# A helical minibinder against the flagellar protein FliL

The target is FliL from Pseudomonadaceae: MKRIISLFVCFLLAGPAFAQDSAGEAANQTLYYALTPAMVGNYGSGERLKYYKADVALRVASKEAEERVKHHEPLIRNQLVMLFSQQTDETLGSVEAKEQLRQEALKQVREVLEQEEGKPLVDDLLFNNLIIQ

The starting binder is an 88-residue miniprotein with three helices: DSDKEEAKILMKKMQIDQNELIKLQKKLQKLRKEGGPDSKEVKKVLKEIQKTNRRMDAYGERLFDILEKNGLPEDDFVFFDKIEKKKQ

Modelled complex:
């Protein structure tokens, strides 16, 4: 016969022992947030207008990070517009130059998010498509 | 033709908005140093950035509709550098 002891069973150990760890661990997952629509802008400083089309995706580690990235998308897009507008045929002329651009884009997105959220939130940036002319 | 002229106008408008975004970003950085990230002036500039971004995005979307309809125009436009594998 369980009497007053059932009172302690209520606070019980069963809840706090493990469930919180499992929930926290399940929240961490690799997600890709695509910047839509594709980014289109002008680049270079010459008289001829040159432009790019970039399909950019950002890798994040949680749904919470994804929501914060979505919230700041206008700033992220603006930062990338500024970076891409400063490119030249020389800085885009090779596979290595495009990889350097990708790394710099990642760095600048992380800096924007560090400033806005106190954390960089994004651990990778992908060009799913990059057309430069 | 009219599509070619519209595309030229859109590219020019996008360039103007792109230059405005660059100016606004510099202003934002200065204002954050001076008054912190939550100042009234910072919030106003963030709103202007969002507005300008939305306008530029709309121009870009229209530009791509024109380019796709016309099979990537070749005259006075800057050509795409390379088409991704899945577009071949």
């Amino acid at each position: 016969m369980k009497r007053i002891i059932s009172l302690f069973v209520c606070f019980l150990l069963a809840g706090p022992a493990f469930a919180q760890d499992s929930a926290g661990e399940a929240a961490n997952q690799t997600l890709y947030y695509a910047l839509t629509p594709a980014m289109v802008g002008n680049y270079g400083s010459g008289e001829r207008l040159k432009y790019y089309k970039a399909d950019v995706a950002l890798r994040v580690a949680s749904k919470e990070a994804e929501e914060r990235v979505k919230h700041h998308e206008p700033l992220i897009r603006n930062q990338l517009v500024m970076l891409f507008s400063q490119q030249t045929d020389e800085t885009l002329g090779s596979v290595e130059a495009k990889e350097q651009l990708r790394q710099e884009a990642l760095k600048q997105v992380r800096e924007v998010l560090e400033q806005e959220e106190g954390k960089p939130l994004v651990d990778d940036l992908l060009f799913n498509n990059l057309i430069i002319q | 033709d009219s599509d070619k002229e519209e595309a030229k106008i859109l590219m020019k408008k996008m360039q103007i908005d792109q230059n405005e975004l660059i100016k606004l970003q510099k202003k934002l950085q200065k204002l954050r140093k001076e008054g912190g990230p939550d100042s009234k002036e910072v919030k106003k500039v963030l709103k202007e950035i969002q507005k300008t971004n939305r306008r530029m995005d709309a121009y870009g979307e229209r530009l791509f509709d024109i380019l796709e309809k016309n099979g990537l125009p070749e005259d006075d436009f800057v050509f795409f550098d390379k088409i991704e594998k899945k577009k071949q």

The site spans two kinds of target surface. One is made of strands, including Val40 to Asn42, Tyr51 to Lys53 and Ile131, with Pro37 on an adjoining loop. The other is helical, running from Pro74 to Ser85 and taking in Gln115 and Glu116.

Nothing here has been tested at the bench: all structures and effects on binding are a model's predictions. Each mutant is built on the running best and compared with it. Replaced residues always belong to the binder, and their contact partners to the target. The starting design has no reliably predicted binding arrangement, or pose.

## Along the target's strands

With glutamine in place of Met14, in helix 1, the binder is predicted to bind more tightly. A credible pose emerges, in which Gln14 rests against target Val40 and hydrogen bonds to its backbone. Methionine has no comparable bonding group, so the amide may help fix the helix against the strand. This mutant becomes the running best.

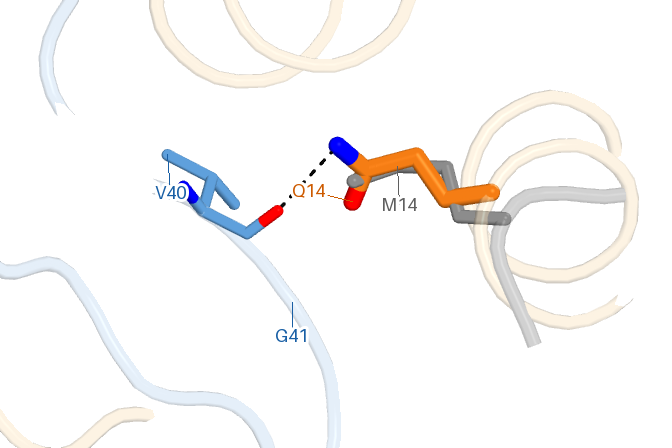
Glutamine in place of Met14 beside target Val40 and Gly41, with the old side chain gray, the new one orange and target residues blue. Only one of the repeated predictions is pictured each time, with dashes for its possible hydrogen bonds; only those that persist from model to model count as bonds in the text.

The next mutant has leucine in place of Phe80 and methionine in place of Gln88, and predicted affinity decreases. Phe80, in helix 3, had nestled among target residues including Tyr52, Phe84, Leu92 and Phe127, while Gln88 had no lasting partner. The pose becomes uncertain, perhaps because this particular arrangement leans on the aromatic ring. Neither replacement is kept.

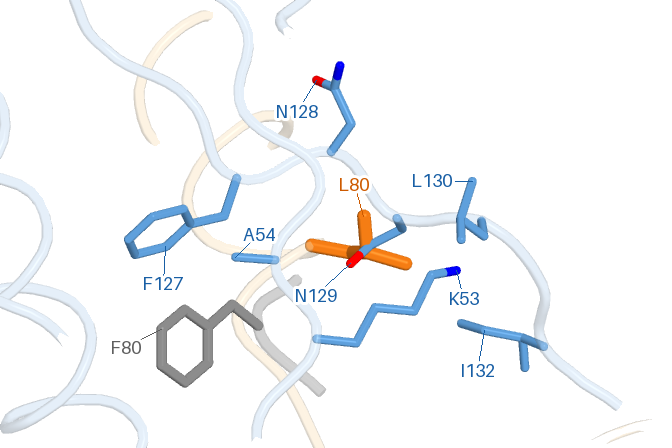
Leucine in place of Phe80, overlaid on the earlier pose near target Lys53, Ala54 and Phe127.

Tyrosine in place of Phe64, in helix 2, is predicted to boost binding. Both rings lie against target Lys53, and neighboring binder Leu63 now reaches target Tyr51. The added hydroxyl shows no hydrogen bond, so the benefit may come from how the helix settles. Tyr64 is carried forward.

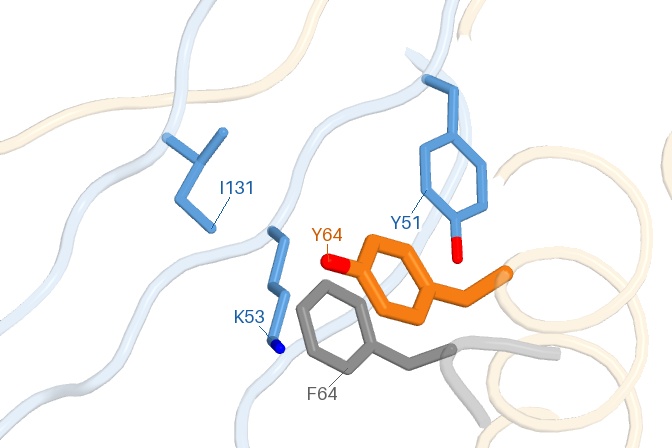
Tyrosine in place of Phe64, with target Tyr51, Lys53 and Ile131.

For arginine in place of Leu46, alanine in place of Gln50, tryptophan in place of Tyr64 and lysine in place of Phe80, the predicted effect is positive. The binder repositions. Arg46 keeps the contact with target Leu75 while adding a hydrogen bond to His72 and a salt bridge to Glu116. Ala50 stays on Pro74, and the broader Trp64 ring covers Val40, Tyr52 and Ile131 as well as Lys53.

Lys80 gives up phenylalanine's hydrophobic contacts and only grazes target Glu47, so this pose can do without that anchor. All four replacements enter the running best, with their individual contributions unresolved.

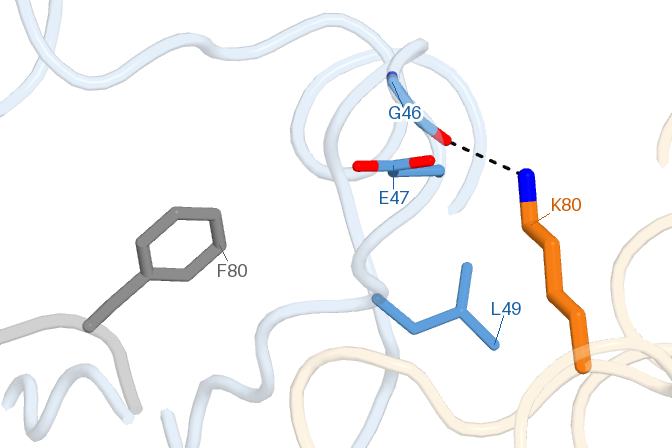
Lysine in place of Phe80 near target Gly46, Glu47 and Leu49, with the old binder overlaid on the new pose.

## The target's helices and the neighboring strand edge

A mutant with lysine in place of Arg32 and isoleucine in place of Leu72 is predicted to bind more weakly. Lys32 preserves the salt bridge to target Glu116 but loses arginine's packing and hydrogen bond at Gln115. Ile72 merely brushes Gln133. The pose moves and other contacts loosen, suggesting that charge alone does not hold this end of helix 1. The pair is dropped.

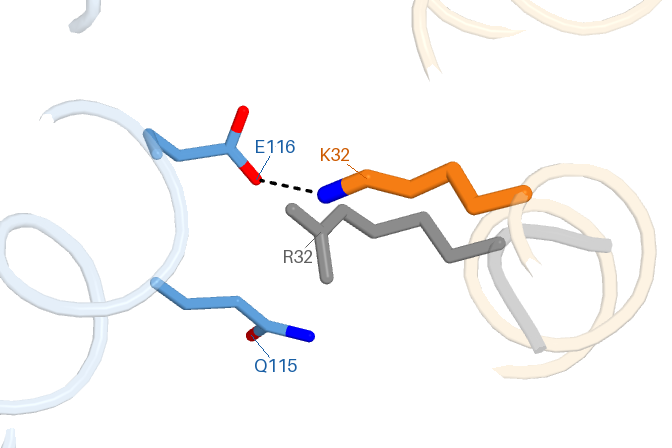
Lysine in place of Arg32, beside target Gln115 and Glu116.

Predicted affinity decreases sharply with methionine in place of Gln14, asparagine in place of Gln18, valine in place of Ile49 and aspartate in place of Phe77. No dependable pose remains. Both glutamines had hydrogen bonded to target Asn42, Ile49 had lain against Pro74, Leu75 and Asn78, and Phe77 against Arg48. Removing one amide and shortening the other plausibly loosens the strand edge. The running best stands.

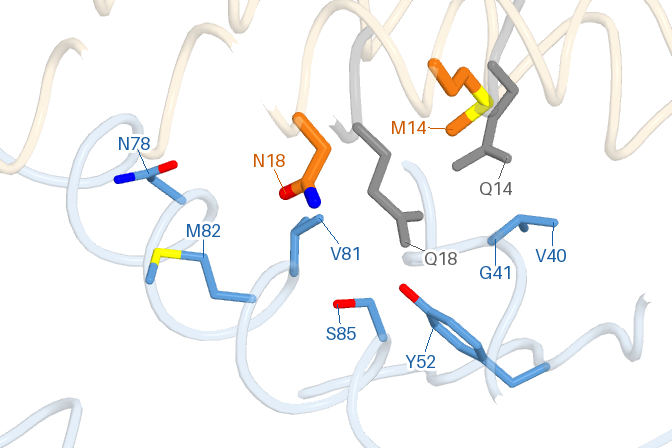
Asparagine in place of Gln18 and methionine in place of Gln14, near target Val40, Gly41 and Val81.

On its own, isoleucine in place of Asp57 is predicted to diminish binding. It still touches target Pro37 but trades a salt bridge with Arg77 for packing against that residue. Binder Gln25 and Arg46 also lose packing on the target helix. In this setting, the extra nonpolar contact apparently fails to repay those losses, and Asp57 stays.

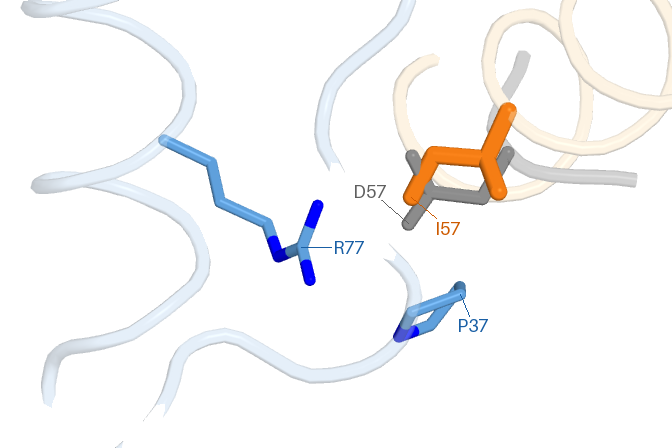
Isoleucine in place of Asp57, with target Pro37 and Arg77.

With arginine in place of Gln14, methionine in place of Leu21, leucine in place of Asn53 and proline in place of Gly60, the predicted effect is strongly negative. The model cannot place this mutant reliably, and it is discarded. Leucine cannot reproduce Asn53's hydrogen bond to the backbone of target Pro74, and proline tends to disrupt helices. Altered contacts at target Asn42 and Asn78 could also contribute.

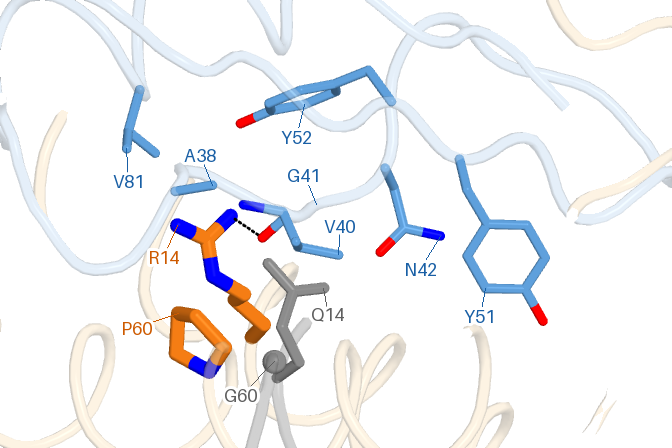
Arginine in place of Gln14 and proline in place of Gly60, near target Val40, Asn42 and Tyr51.

Another mutant carries leucine in place of Met11, glutamine in place of Arg46, threonine in place of Gly60 and alanine in place of Phe77. It is predicted to bind much more weakly, has no clear pose and is set aside. Neutral glutamine cannot form the salt bridge to target Glu116, and threonine adds bulk where glycine skimmed Val40. Packing on Tyr51 and Arg48 may suffer too.

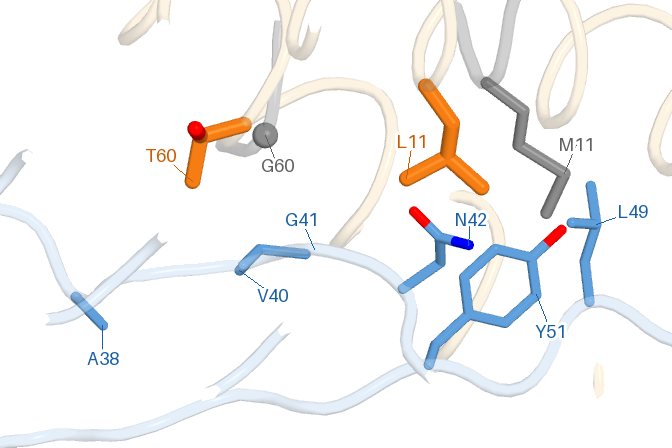
Leucine in place of Met11 and threonine in place of Gly60, near target Val40, Leu49 and Tyr51.

Lysine in place of Leu21, leucine in place of Gln25, lysine in place of Leu63 and arginine in place of Glu68 are together predicted to diminish binding greatly. The pose is no longer well defined. Gln25 had hydrogen bonded to target Asn78 and Gln79, which a leucine side chain cannot do. The other replacements put positive charge near Asn78, Tyr51 and Lys53, where it may be unwelcome. None is retained.

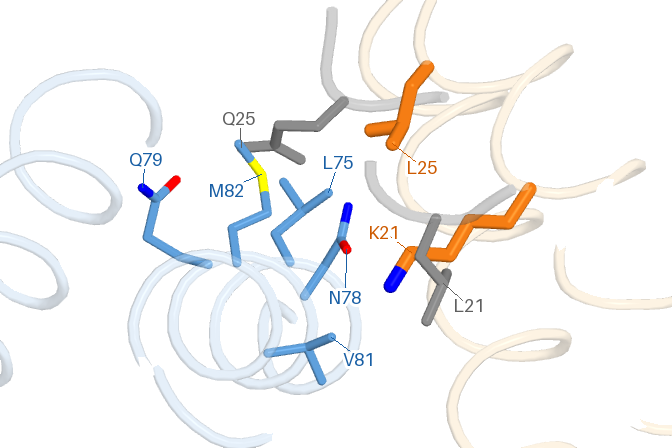
Leucine in place of Gln25 and lysine in place of Leu21, overlaid on the earlier pose near target Asn78, Gln79 and Met82.

## Around target Tyr51, Pro74 and Pro37

With histidine in place of Arg32, phenylalanine in place of Trp64, glutamine in place of Leu72 and leucine in place of Phe77, predicted affinity decreases. In a shifted pose, His32 hydrogen bonds to target Gln115 but lacks the Glu116 salt bridge. Phe64 leaves Val40 and picks up Tyr51 and Gln133, Gln72 bonds to the Leu49 backbone, and Leu77 moves from Arg48 to Glu47. With gains and losses mixed, the contacts offer no clear explanation. The running best is unchanged.

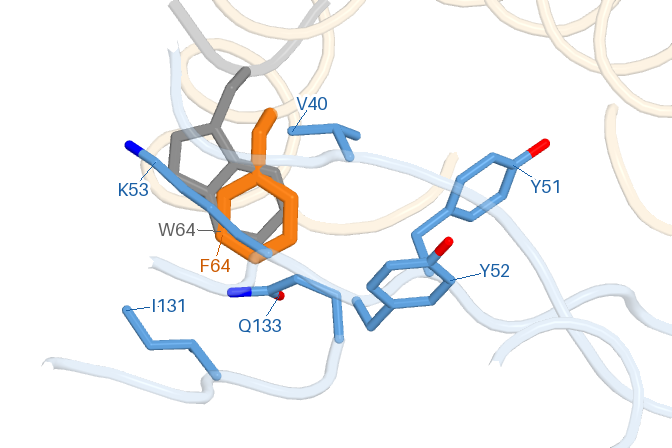
Phenylalanine in place of Trp64, among target Val40, Tyr51, Tyr52, Lys53 and Ile131.

The predicted effect of tyrosine in place of Leu21, tryptophan in place of Ala50, phenylalanine in place of Met56 and valine in place of Gly60 is strongly negative. The old residues sat by target Asn78, Pro74, Val81 and Val40, respectively. Every replacement is bulkier, so crowding could explain why no convincing pose is found. This mutant goes no further.

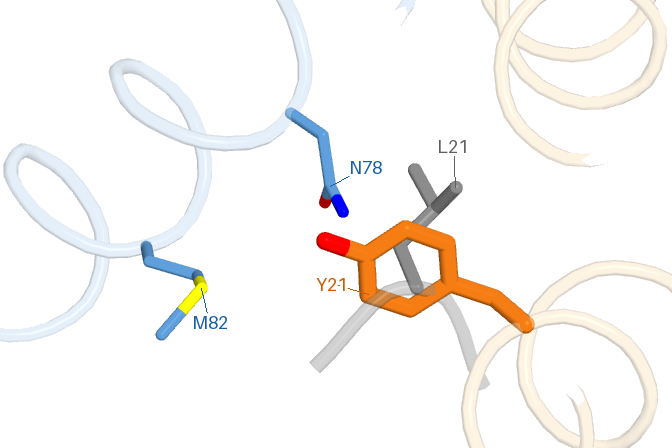
Tyrosine in place of Leu21, overlaid on the earlier pose beside target Asn78 and Met82.

A mutant with lysine in place of Ala50, leucine in place of Glu61, threonine in place of Glu74 and aspartate in place of Val78 is predicted to bind more tightly. Leu61 meets target Pro37, a natural partner for a hydrophobic side chain, whereas glutamate had no stable contact. Lys50 remains against Pro74, Thr74 grazes Gln133, and Asp78 stays clear of the target. The new packing is a plausible contributor, though untested alone. All four are carried forward.

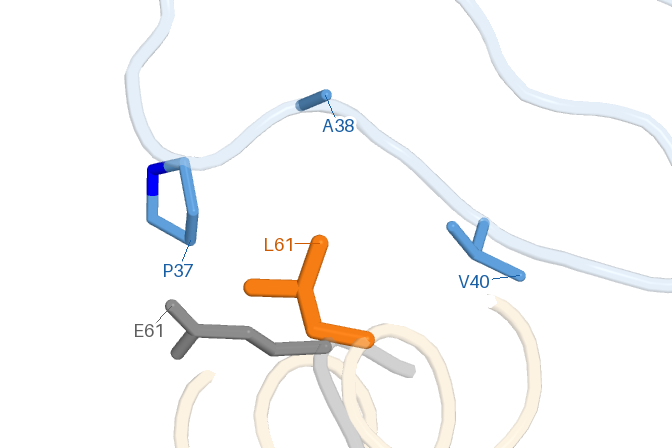
Leucine in place of Glu61, near target Pro37, Ala38 and Val40.

Glutamate in place of Leu67 is predicted to diminish binding markedly. Leucine had only skimmed target Gln133, while glutamate gains a hydrogen bond to Tyr51 and a salt bridge to Lys53. However, the binder shifts, and helix 1 loses hydrogen bonds to target Asn42 and Asn78. Attractive local chemistry seems to pull the wider interface out of register, so Leu67 stays.

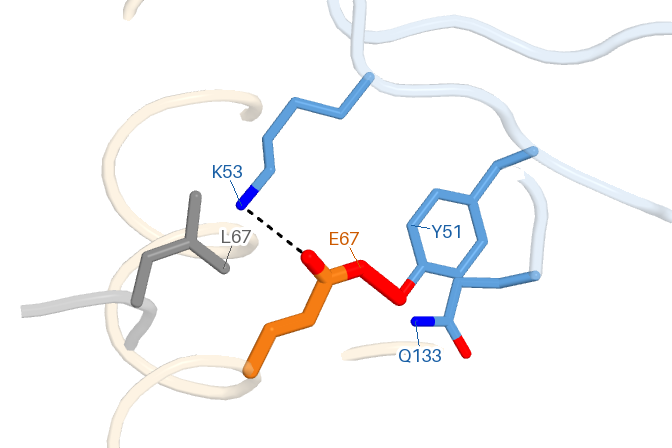
Glutamate in place of Leu67 near target Tyr51, Lys53 and Gln133, with the old binder overlaid on the new pose.

With asparagine in place of Gln15, lysine in place of Leu28, phenylalanine in place of Leu61 and threonine in place of Asp75, predicted affinity decreases steeply. The pose is unresolved and the mutant is dropped. Lys28 brings charge to a hydrophobic contact with target Leu75, Asn15 has less reach toward Leu49, and Phe61 may crowd Pro37. Asp75 had no regular partner.

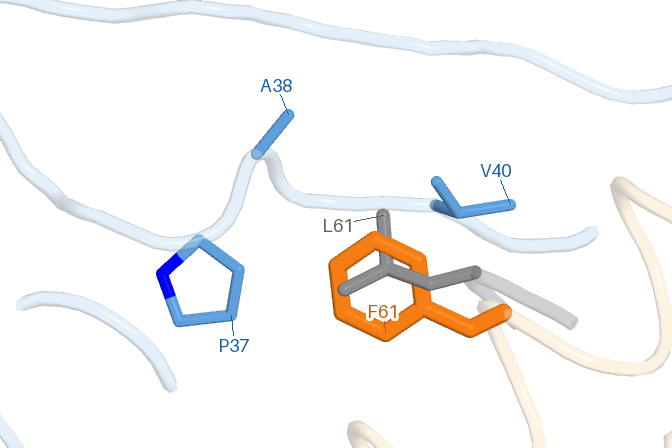
Phenylalanine in place of Leu61, near target Pro37, Ala38 and Val40.

## Target Gln115, Arg77 and Asn78

The predicted effect is negative for valine in place of Gln14, leucine in place of Gln29, histidine in place of Arg32 and valine in place of Asp57. Val14 still touches target Gly41 but cannot bond to Asn42, and Leu29 loses a faint contact with Gln115. His32 and Val57 forfeit salt bridges to Glu116 and Arg77, although Val57 gains Val40. The shifted pose also breaks binder Asn53's hydrogen bond to Pro74. These combined polar losses probably matter, and the running best holds.

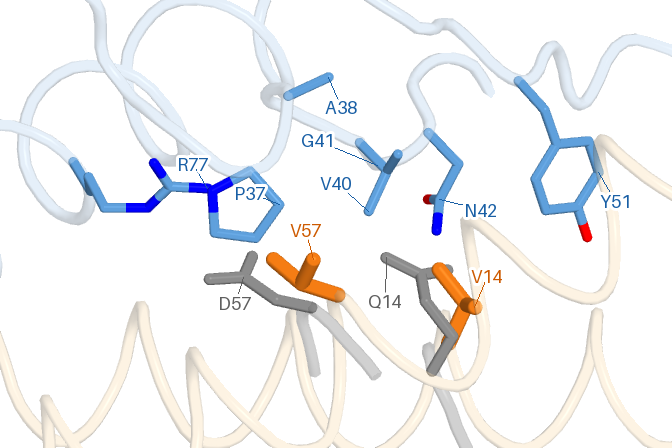
Valine in place of both Asp57 and Gln14, near target Pro37, Val40, Asn42 and Arg77.

Given methionine in place of Gln15, glutamate in place of Arg32, phenylalanine in place of Leu61 and tryptophan in place of Phe77, the binder is predicted to bind far more weakly. No trustworthy pose survives. Glu32 would face the like-charged target Glu116, and Phe61 may again fit poorly at Pro37, but neither is tested separately. The set is discarded.

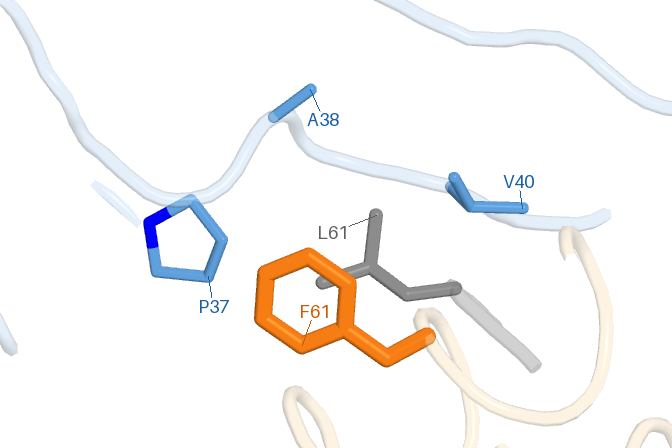
Phenylalanine in place of Leu61, shown with target Pro37, Ala38 and Val40.

Methionine in place of Gln15, glycine in place of Leu21, isoleucine in place of Arg32 and isoleucine in place of Asp57 are jointly predicted to boost binding. Met15 stays on target Leu49, and Gly21 keeps its backbone hydrogen bond to Asn78. Ile32 packs against Gln115 and Ile57 against Pro37 and Arg77, each giving up a salt bridge. Binder Gln25 and Asn53 gain contacts along the target helix, perhaps because glycine allows a closer approach. This becomes the running best. Ile57 was unfavorable alone, so either its surroundings now suit it or the other replacements outweigh its cost.

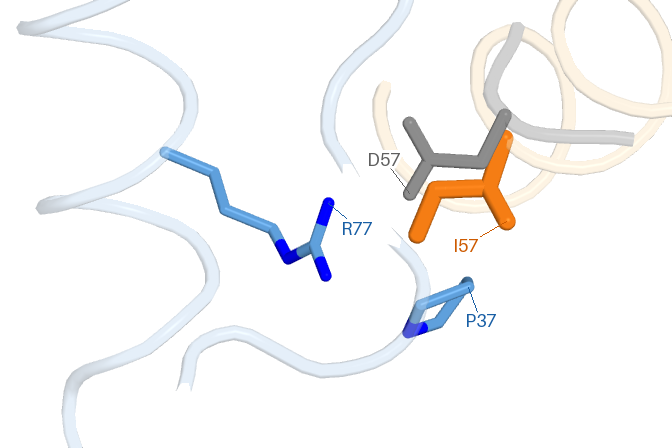
Isoleucine in place of Asp57, alongside target Pro37 and Arg77.

With asparagine in place of Gln25 and lysine in place of Pro37, predicted affinity increases. As the pose adjusts, the shorter amide keeps its hydrogen bonds to target Asn78 and Gln79 and touches Met82, but loses the bond to the Leu75 backbone. Binder Lys37 lies against the oppositely charged Glu116, where proline had only brushed Gln115. Some contacts vanish elsewhere, so the source of the gain is unclear. Both replacements are kept.

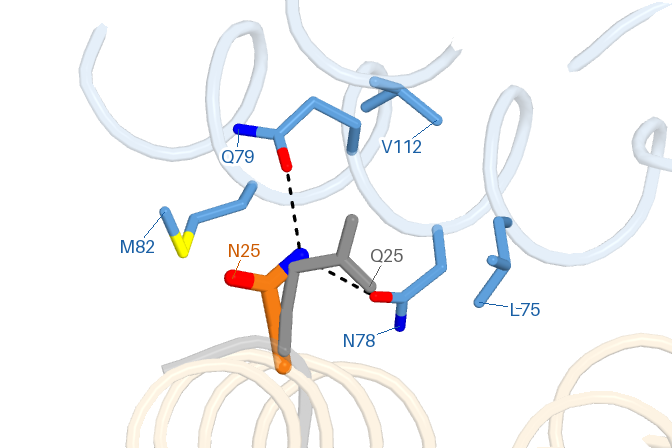
Asparagine in place of Gln25, near target Leu75, Asn78, Gln79 and Met82.

## What FliL asks of a binder

That last mutant is the best overall, with a confidently modelled interface, and is predicted to bind far more tightly than the start: DSDKEEAKILMKKQMIDQNEGIKLNKKLQKLIKEGGKDSKEVKKVRKEIKKTNRRMIAYGLRLWDILEKNGLPTDDFDFKDKIEKKKQ

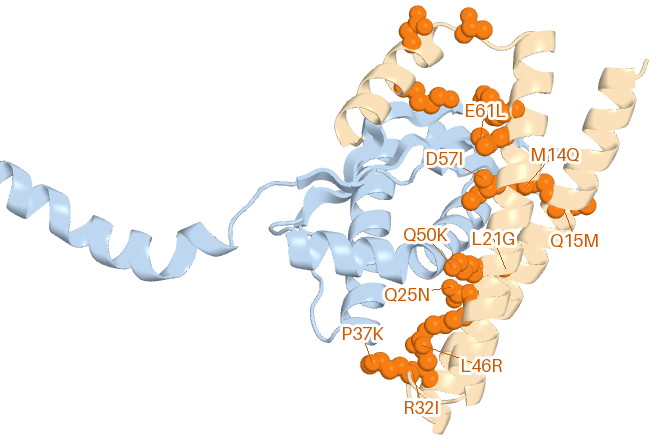
The final complex, with the target pale blue, the binder pale orange and side chains that differ from the start as orange spheres.

The predictions favor an interface carried by binder helices 1 and 2, with amide side chains as polar anchors. Gln14 and Gln18 bond to the target strand at Val40 and Asn42, Asn25 to Asn78 and Gln79, and Asn53 to the Pro74 backbone. Positive side chains at binder positions 37 and 46 suit target Glu116.

Hydrophobic packing completes the fit. A large aromatic at binder position 64 covers target Val40, Tyr51 to Lys53 and Ile131. Aliphatic side chains at 57 and 61 meet Pro37, while those at 11, 15, 49 and 56 meet Tyr51, Leu49, Leu75 and Val81, respectively. Glycine appears to suit positions 21 and 60, although that evidence comes from combined replacements.

The predictions argue against glutamate at 67 and, less directly, against removing the amide anchors, adding bulk at 21 or 60, placing phenylalanine at 61 or bringing negative charge near target Glu116. They favor keeping both helices seated on the target over gaining any one salt bridge.